The target is a bacterial acylphosphatase.

Target sequence: MLARHLILHGKVQGVFYRNWTVETARSLGLAGWVRNLADGTVEAHLEGDEGKVARMIEAMRDGPPRARVDRIEQRDAAPQTLQSFERR

Starting nanobody, numbered sequentially along the chain: EVQLVESGGGVVQPGGSLRLSCAASGFTIRGQYMYWYRQAAGIERELIAAIFGRGSTGYVDSVKGRFTISRDNSENTMYLQMNSLRAEDTGLYYCATHRPGRIGREPDYWGQGTLVTVSS

Co-folded model of the target and the binder:
Amino acid sequence: MLARHLILHGKVQGVFYRNWTVETARSLGLAGWVRNLADGTVEAHLEGDEGKVARMIEAMRDGPPRARVDRIEQRDAAPQTLQSFERR
Amino acid sequence: EVQLVESGGGVVQPGGSLRLSCAASGFTIRGQYMYWYRQAAGIERELIAAIFGRGSTGYVDSVKGRFTISRDNSENTMYLQMNSLRAEDTGLYYCATHRPGRIGREPDYWGQGTLVTVSS
Repeated sequence: MLARHLILHGKVQGVFYRNWTVETARSLGLAGWVRNLADGTVEAHLEGDEGKVARMIEAMRDGPPRARVDRIEQRDAAPQTLQSFERR
Repeated sequence: EVQLVESGGGVVQPGGSLRLSCAASGFTIRGQYMYWYRQAAGIERELIAAIFGRGSTGYVDSVKGRFTISRDNSENTMYLQMNSLRAEDTGLYYCATHRPGRIGREPDYWGQGTLVTVSS
């Protein structure tokens, strides 16, 4: 069980990023959440298997078509023991 | 051989409706991330709608509330229902997807497009 907190910078709002993130994280069996922040960034919490979390982060560097991810800030987070991946 | 074939384009008056189809062969569309793009004259292709593996959808603001993307797994076909059409919706409409098992940024497979003309 690994948990990571992310802030994604770039053209990440208005490009289906949150819905793409929910779908992709769920397909990898991850729990967590994703939301838009007022400053134009996307914030996410990922938790689950370490290999699946790493794979999810690599997928998030690409994102859906039309997204441009310039930088992902990452830090370790405490697991919240969530049961699903939700858009917030 | 993977193929995507669009159909259903035509000439329609402003305010009218069209339903586009994207028939897929050579792979199963269930679980695929699939997209509709459109291209107006002199402009780059733009993504307008997406349907994801578990069936959630996304739309750009210019079509939200007017267009509905859907798919029928039993017919291996994706659809775009277009209502309240406007002159600015005129263009060549493409469906697109990734190779099975891929979720890269750029779609790998594209149809040849179907023309939609909205004019009085």

The structures and binding effects below are all computed, so treat them as plausible estimates and not as measurements.

Carrying I103T, the modelled complex appears more stable than the starting one. In the binder's CDR3, Ile103 rests against target Thr24, whereas threonine makes a backbone hydrogen bond with Trp20 on the same helix. Binder Arg105 also gains a backbone-to-backbone bond with target Gly63, so the smaller, more polar residue may let the loop settle more favorably. This variant becomes the running best.

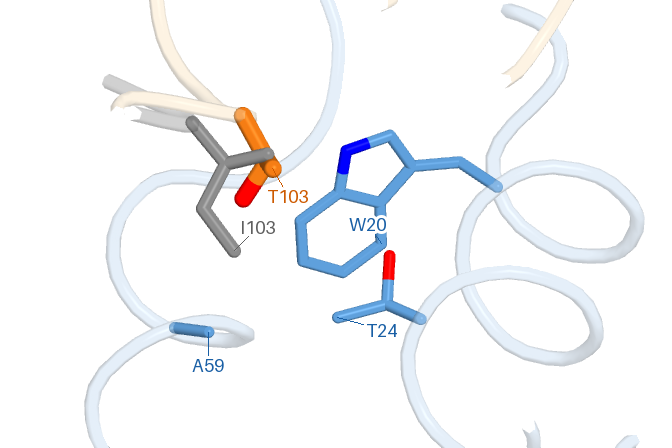
I103T near target Trp20, Thr24 and Ala59, with the old side chain gray, the new one orange and target residues blue. Only one of the repeated predictions is pictured each time, with dashes for its possible hydrogen bonds; the description keeps to bonds found in a majority of the models.

With E106T, the binder is predicted to be looser than the running best. Glu106 in CDR3 lies against target Pro65 and hydrogen-bonds to the backbone of Arg66. Threonine keeps no steady contact, probably because it is too short to reach that target loop. Glu106 stays.

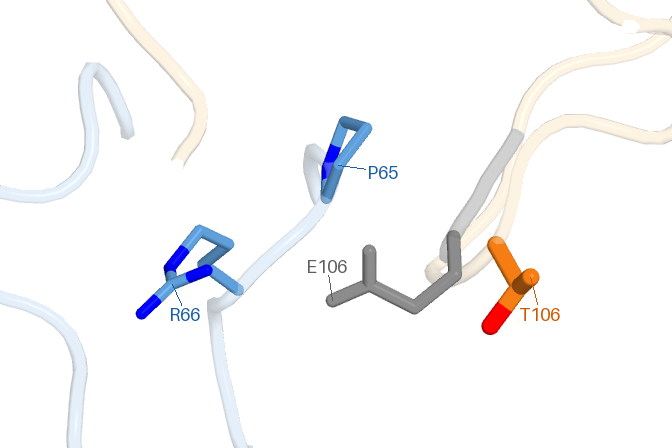
E106T beside target Pro65 and Arg66.

Computed affinity following Y59R turns out about the same. Tyrosine and arginine at this CDR2 position both only graze target Phe16, so there seems to be little to gain or lose by trading a ring for a charge. The mutation is not kept.

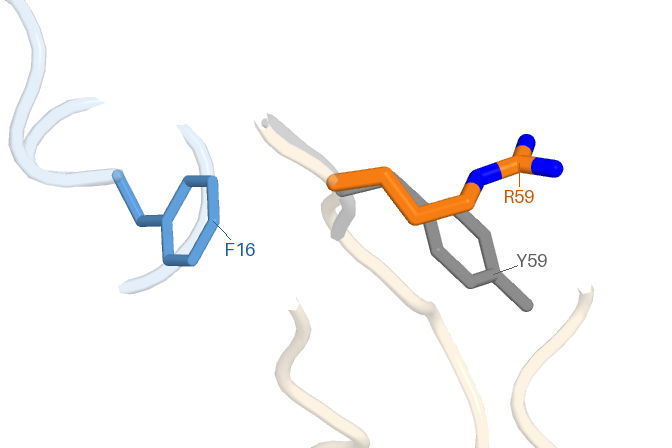
Y59R with target Phe16.

Variant G53K shows a large loss in predicted affinity. Gly53 in CDR2 just brushes target Glu23, and with lysine the binder can no longer be placed reliably. A lysine near a glutamate looks attractive on paper, but this position may need glycine's small size or backbone freedom. The glycine is retained.

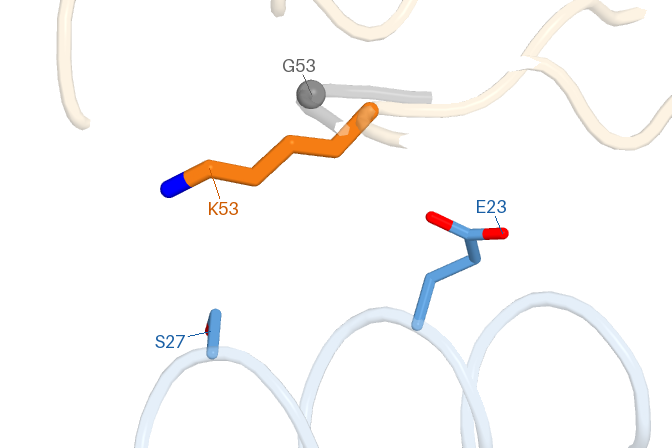
G53K near target Glu23 and Ser27.

The expected affinity of the Y35W variant comes out far behind the running best. Binder Tyr35 sits against target Pro65, a common pairing of an aromatic ring with proline. Tryptophan yields no dependable bound structure, which suggests that the larger ring does not fit. Tyr35 remains.

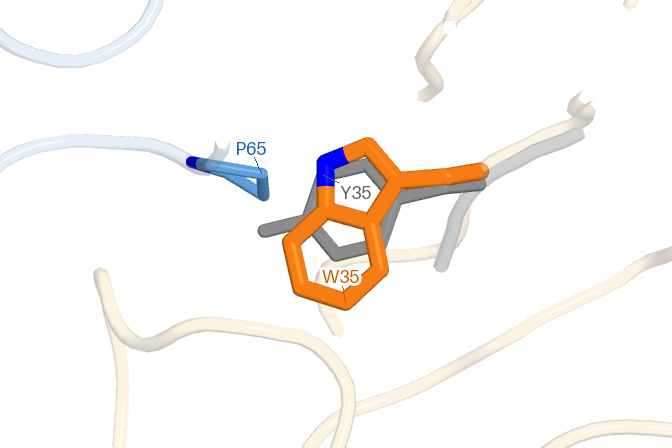
Y35W beside target Pro65.

For R105E, the prediction is a loss of affinity. Binder Arg105 lies against target Asp62 and shares a backbone hydrogen bond with Gly63. Glutamate loses both contacts and puts a negative charge near Asp62, so repulsion is a likely cause. The mutation is dropped.

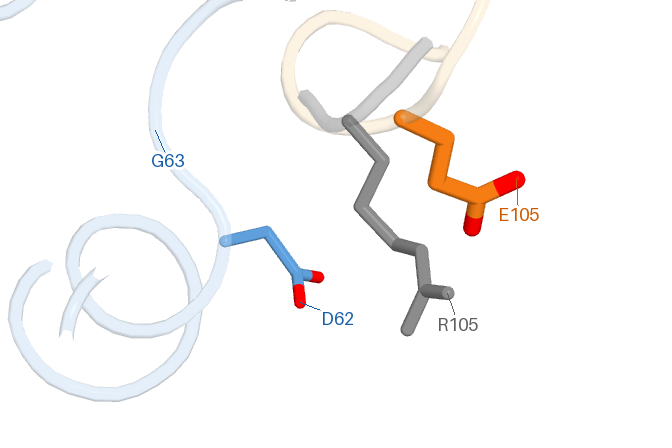
R105E with target Asp62 and Gly63.

Carrying E106P, the complex is modelled as less stable than the running best. Proline gives up the glutamate's contacts with target Pro65 and Arg66. Binder Arg105 also loses its bond to target Gly63, and binder Tyr33 its contact with target Glu23, so the disturbance seems to spread beyond one side chain. Glu106 is kept.

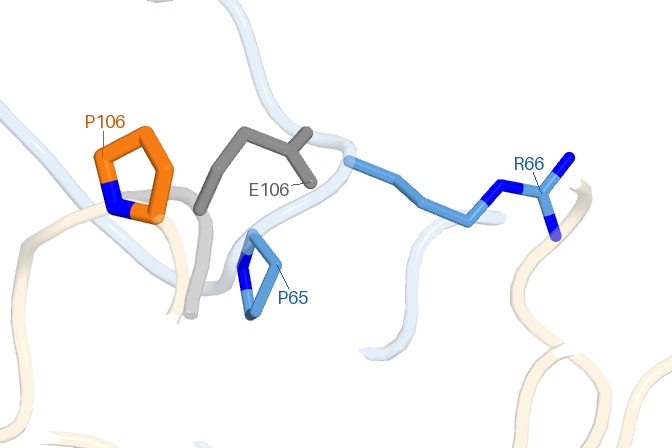
E106P beside target Pro65 and Arg66.

The Y33T binder is expected to be much looser than the running best. Tyr33 in CDR1 packs against target Trp20 and Glu23 and hydrogen-bonds to Thr24. Threonine also has a hydroxyl, but presumably lacks the reach and surface to do these jobs, and no reliable binding arrangement emerges. The variant is set aside.

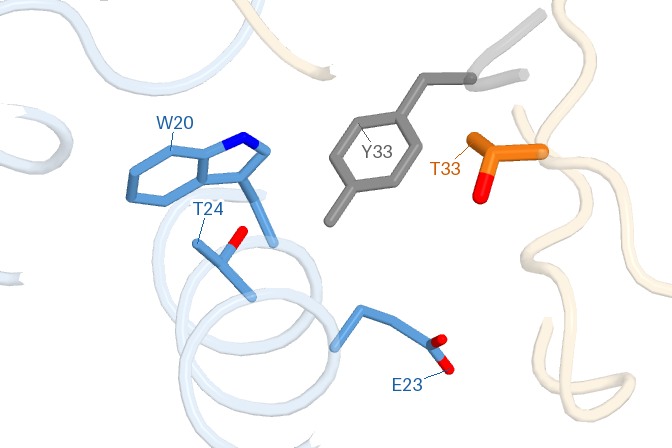
Y33T with target Trp20, Glu23 and Thr24.

Predicted affinity following Y33V turns out far lower. Again the binder has no trustworthy placement once the tyrosine's contacts with target Trp20, Glu23 and Thr24 are removed. Valine is about threonine's size but nonpolar, which points to the missing tyrosine as the problem, whatever the polarity of its small replacement. Tyr33 stays.

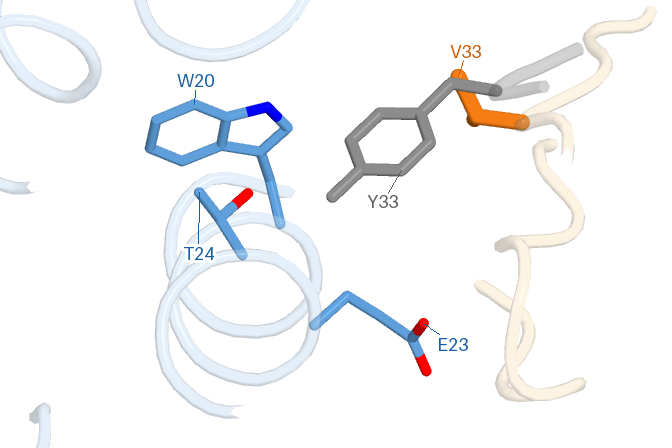
Y33V with target Trp20, Glu23 and Thr24.

Variant R105G shows a gain in computed affinity. Glycine gives up the contact with target Asp62 but keeps the backbone bond to Gly63. Meanwhile binder Ser56 gains packing against target Glu23 and binder Tyr33 loses it. Taken with R105E, this suggests that the backbone bond matters more than a positive charge, and glycine may let the loop form it with less strain. R105G joins I103T in the running best.

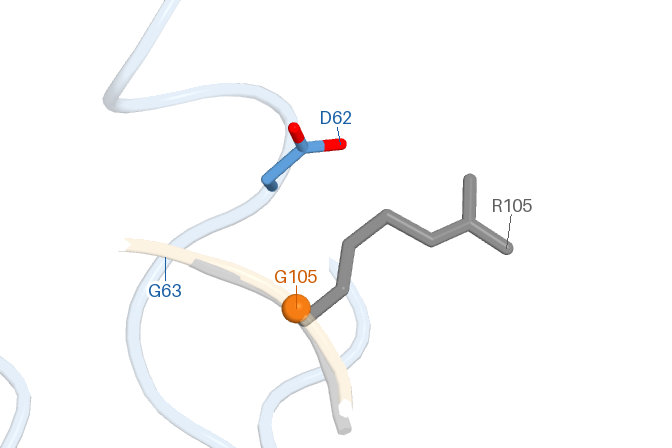
R105G beside target Asp62 and Gly63.

The modelled affinity of the R54P variant comes out about even with the running best. Binder Arg54 contacts target Glu23 and Arg26 and makes a backbone hydrogen bond to Glu23. Proline only skims Glu23, and binder Ser56 loses its bond to that residue too. The contacts do not explain why these losses cost so little. Arg54 is retained.

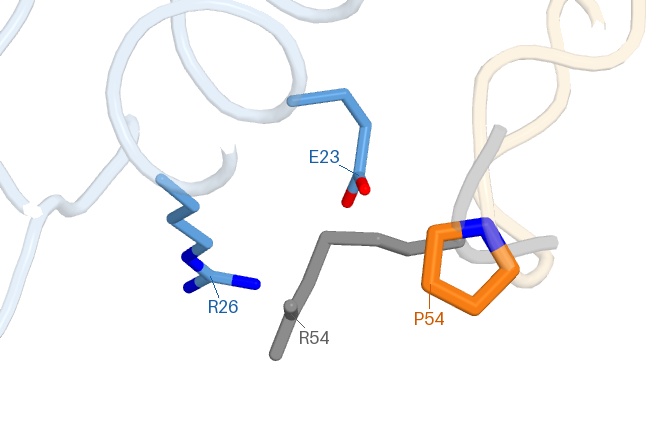
R54P near target Glu23 and Arg26.

For S56I, the prediction is a gain of affinity. Ser56 in CDR2 touches and hydrogen-bonds to target Glu23 alone. Isoleucine spreads across Asn19, Val22 and Glu23, with a backbone bond to Glu23, and probably helps by covering more of the helix with a nonpolar side chain. Elsewhere, binder Arg54 picks up target Ser27, while binder Tyr33 regains contact with target Glu23 and loses a bond to the Thr24 backbone. S56I is carried forward.

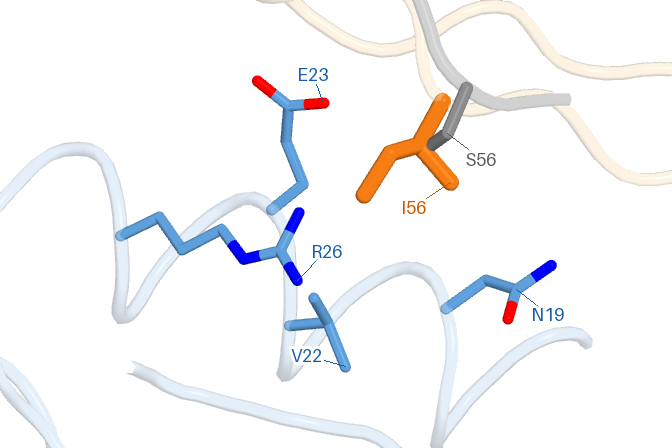
S56I with target Asn19, Val22, Glu23 and Arg26.

Carrying G58D, the predicted complex appears more stable than the running best. Binder Gly58 hardly reaches target Phe16, whereas aspartate packs against Phe16 and Asn19 and hydrogen-bonds to Asn19. Binder Gly55 also gains a backbone bond to target Glu23. A short carboxylate is a natural partner for an asparagine amide, which may account for the gain. G58D enters the running best.

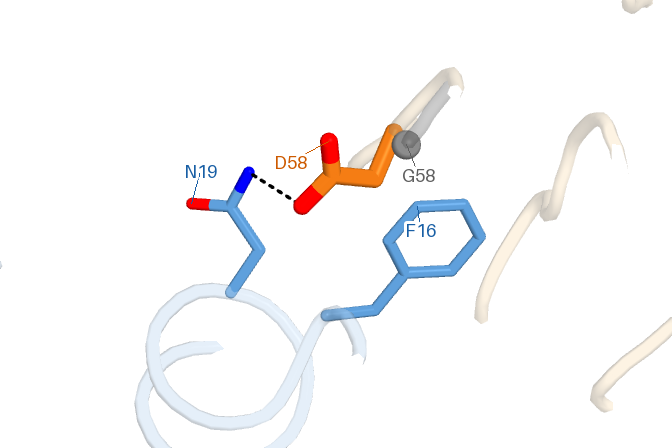
G58D beside target Phe16 and Asn19.

With E106P on this updated background, binding is predicted to be on par with the running best. Binder Glu106 now only grazes target Pro65 and Arg66, and proline grazes Pro65. The same mutation probably cost more earlier because the glutamate then had firm contacts to lose. It is not adopted.

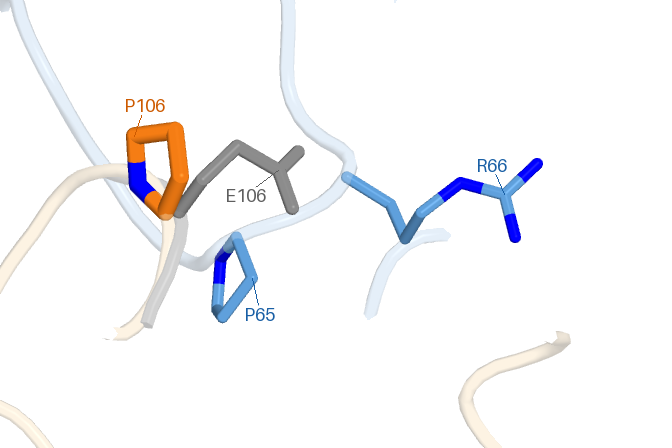
E106P near target Pro65 and Arg66.

Expected affinity following Y33D turns out far lower. Of the tyrosine's contacts with target Trp20, Glu23 and Thr24, only a faint touch on Trp20 survives. Binder Gly55 and Ile56 lose their backbone bonds to target Glu23, and binder Thr103 its bond to Trp20. Charge repulsion from Glu23 may contribute, but the missing ring is what all three replacements here share. Tyr33 is kept.

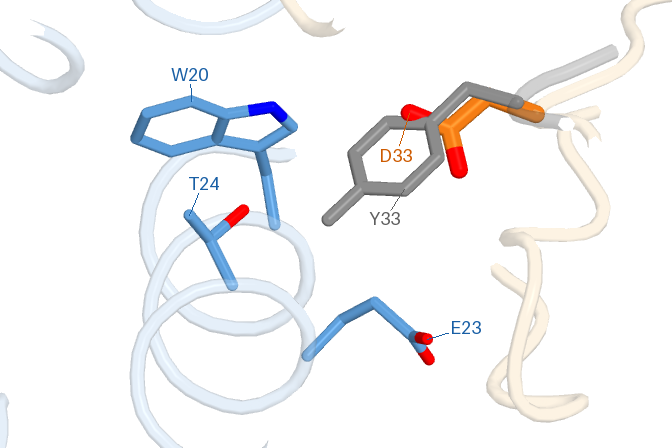
Y33D with target Trp20, Glu23 and Thr24.

Variant F52L shows a loss in modelled affinity. Phe52 in CDR2 covers target Asn19, Trp20 and Glu23, while leucine reaches only the last two. Binder Gly55 loses its bond to target Glu23, although binder Tyr33 gains one to the backbone of target Thr24. The broad, flat ring seems to suit this surface better, and it stays.

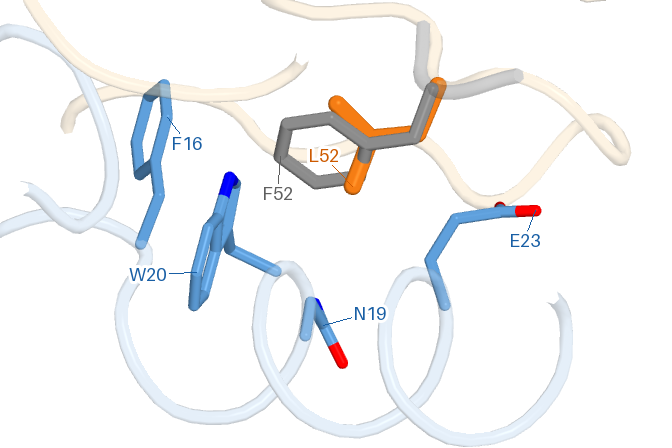
F52L with target Phe16, Asn19, Trp20 and Glu23.

The predicted affinity of the D58F variant comes out far behind the running best. Phenylalanine still touches target Phe16 and Asn19 but cannot make the aspartate's hydrogen bond. Binder Ala50, Arg54 and Gly55 also lose their respective contacts with target Phe16, Ser27 and Glu23, as though the bulky ring displaces CDR2. Asp58 remains.

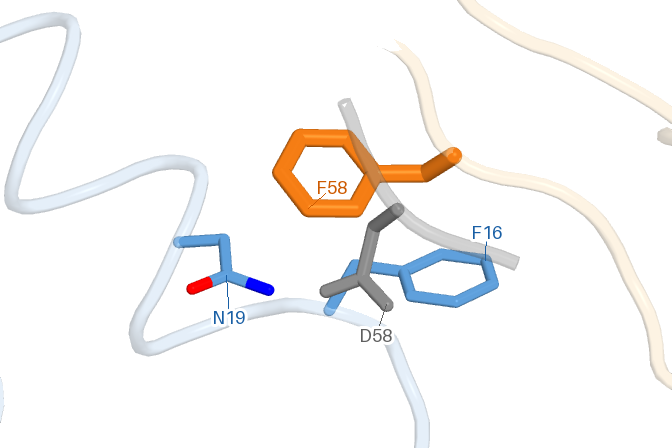
D58F beside target Phe16 and Asn19.

The best variant overall combines S56I, G58D, I103T and R105G. It is predicted to bind far better than the starting nanobody, and its interface is modelled with confidence.

Final sequence: EVQLVESGGGVVQPGGSLRLSCAASGFTIRGQYMYWYRQAAGIERELIAAIFGRGITDYVDSVKGRFTISRDNSENTMYLQMNSLRAEDTGLYYCATHRPGRTGGEPDYWGQGTLVTVSS

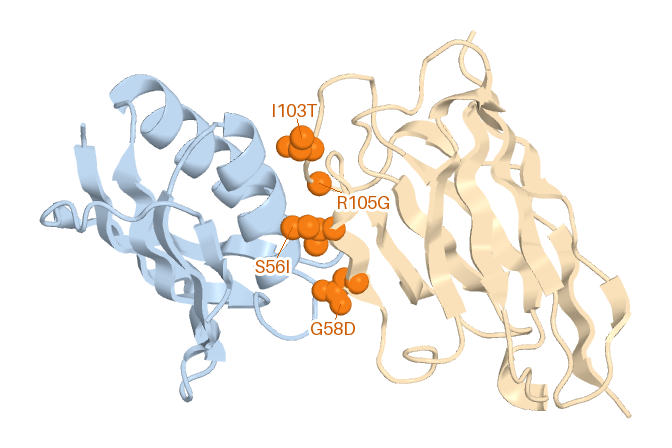
The final complex, with the target pale blue, the binder pale orange and the side chains that differ from the start as orange spheres.

The predictions favor a binder that covers the target helix from Asn19 to Ser27 with aromatic and nonpolar side chains, supported by hydrogen bonds. On the binder, that means tyrosine at 33 against target Trp20, Glu23 and Thr24, phenylalanine at 52, isoleucine at 56 reaching target Val22, and a short hydrogen-bonding aspartate at 58 for target Asn19. In CDR3 they favor threonine at 103 and glycine at 105, which make backbone bonds with target Trp20 and Gly63, while binder Tyr35 covers target Pro65.

They disfavor small replacements for binder Tyr33, leucine at 52, extra bulk at 35, 53 or 58, and a negative charge at 105 next to target Asp62. Binder positions 54 and 59 tolerate the one substitution tried at each, and Glu106 appears to matter only when it is firmly engaged with the target loop.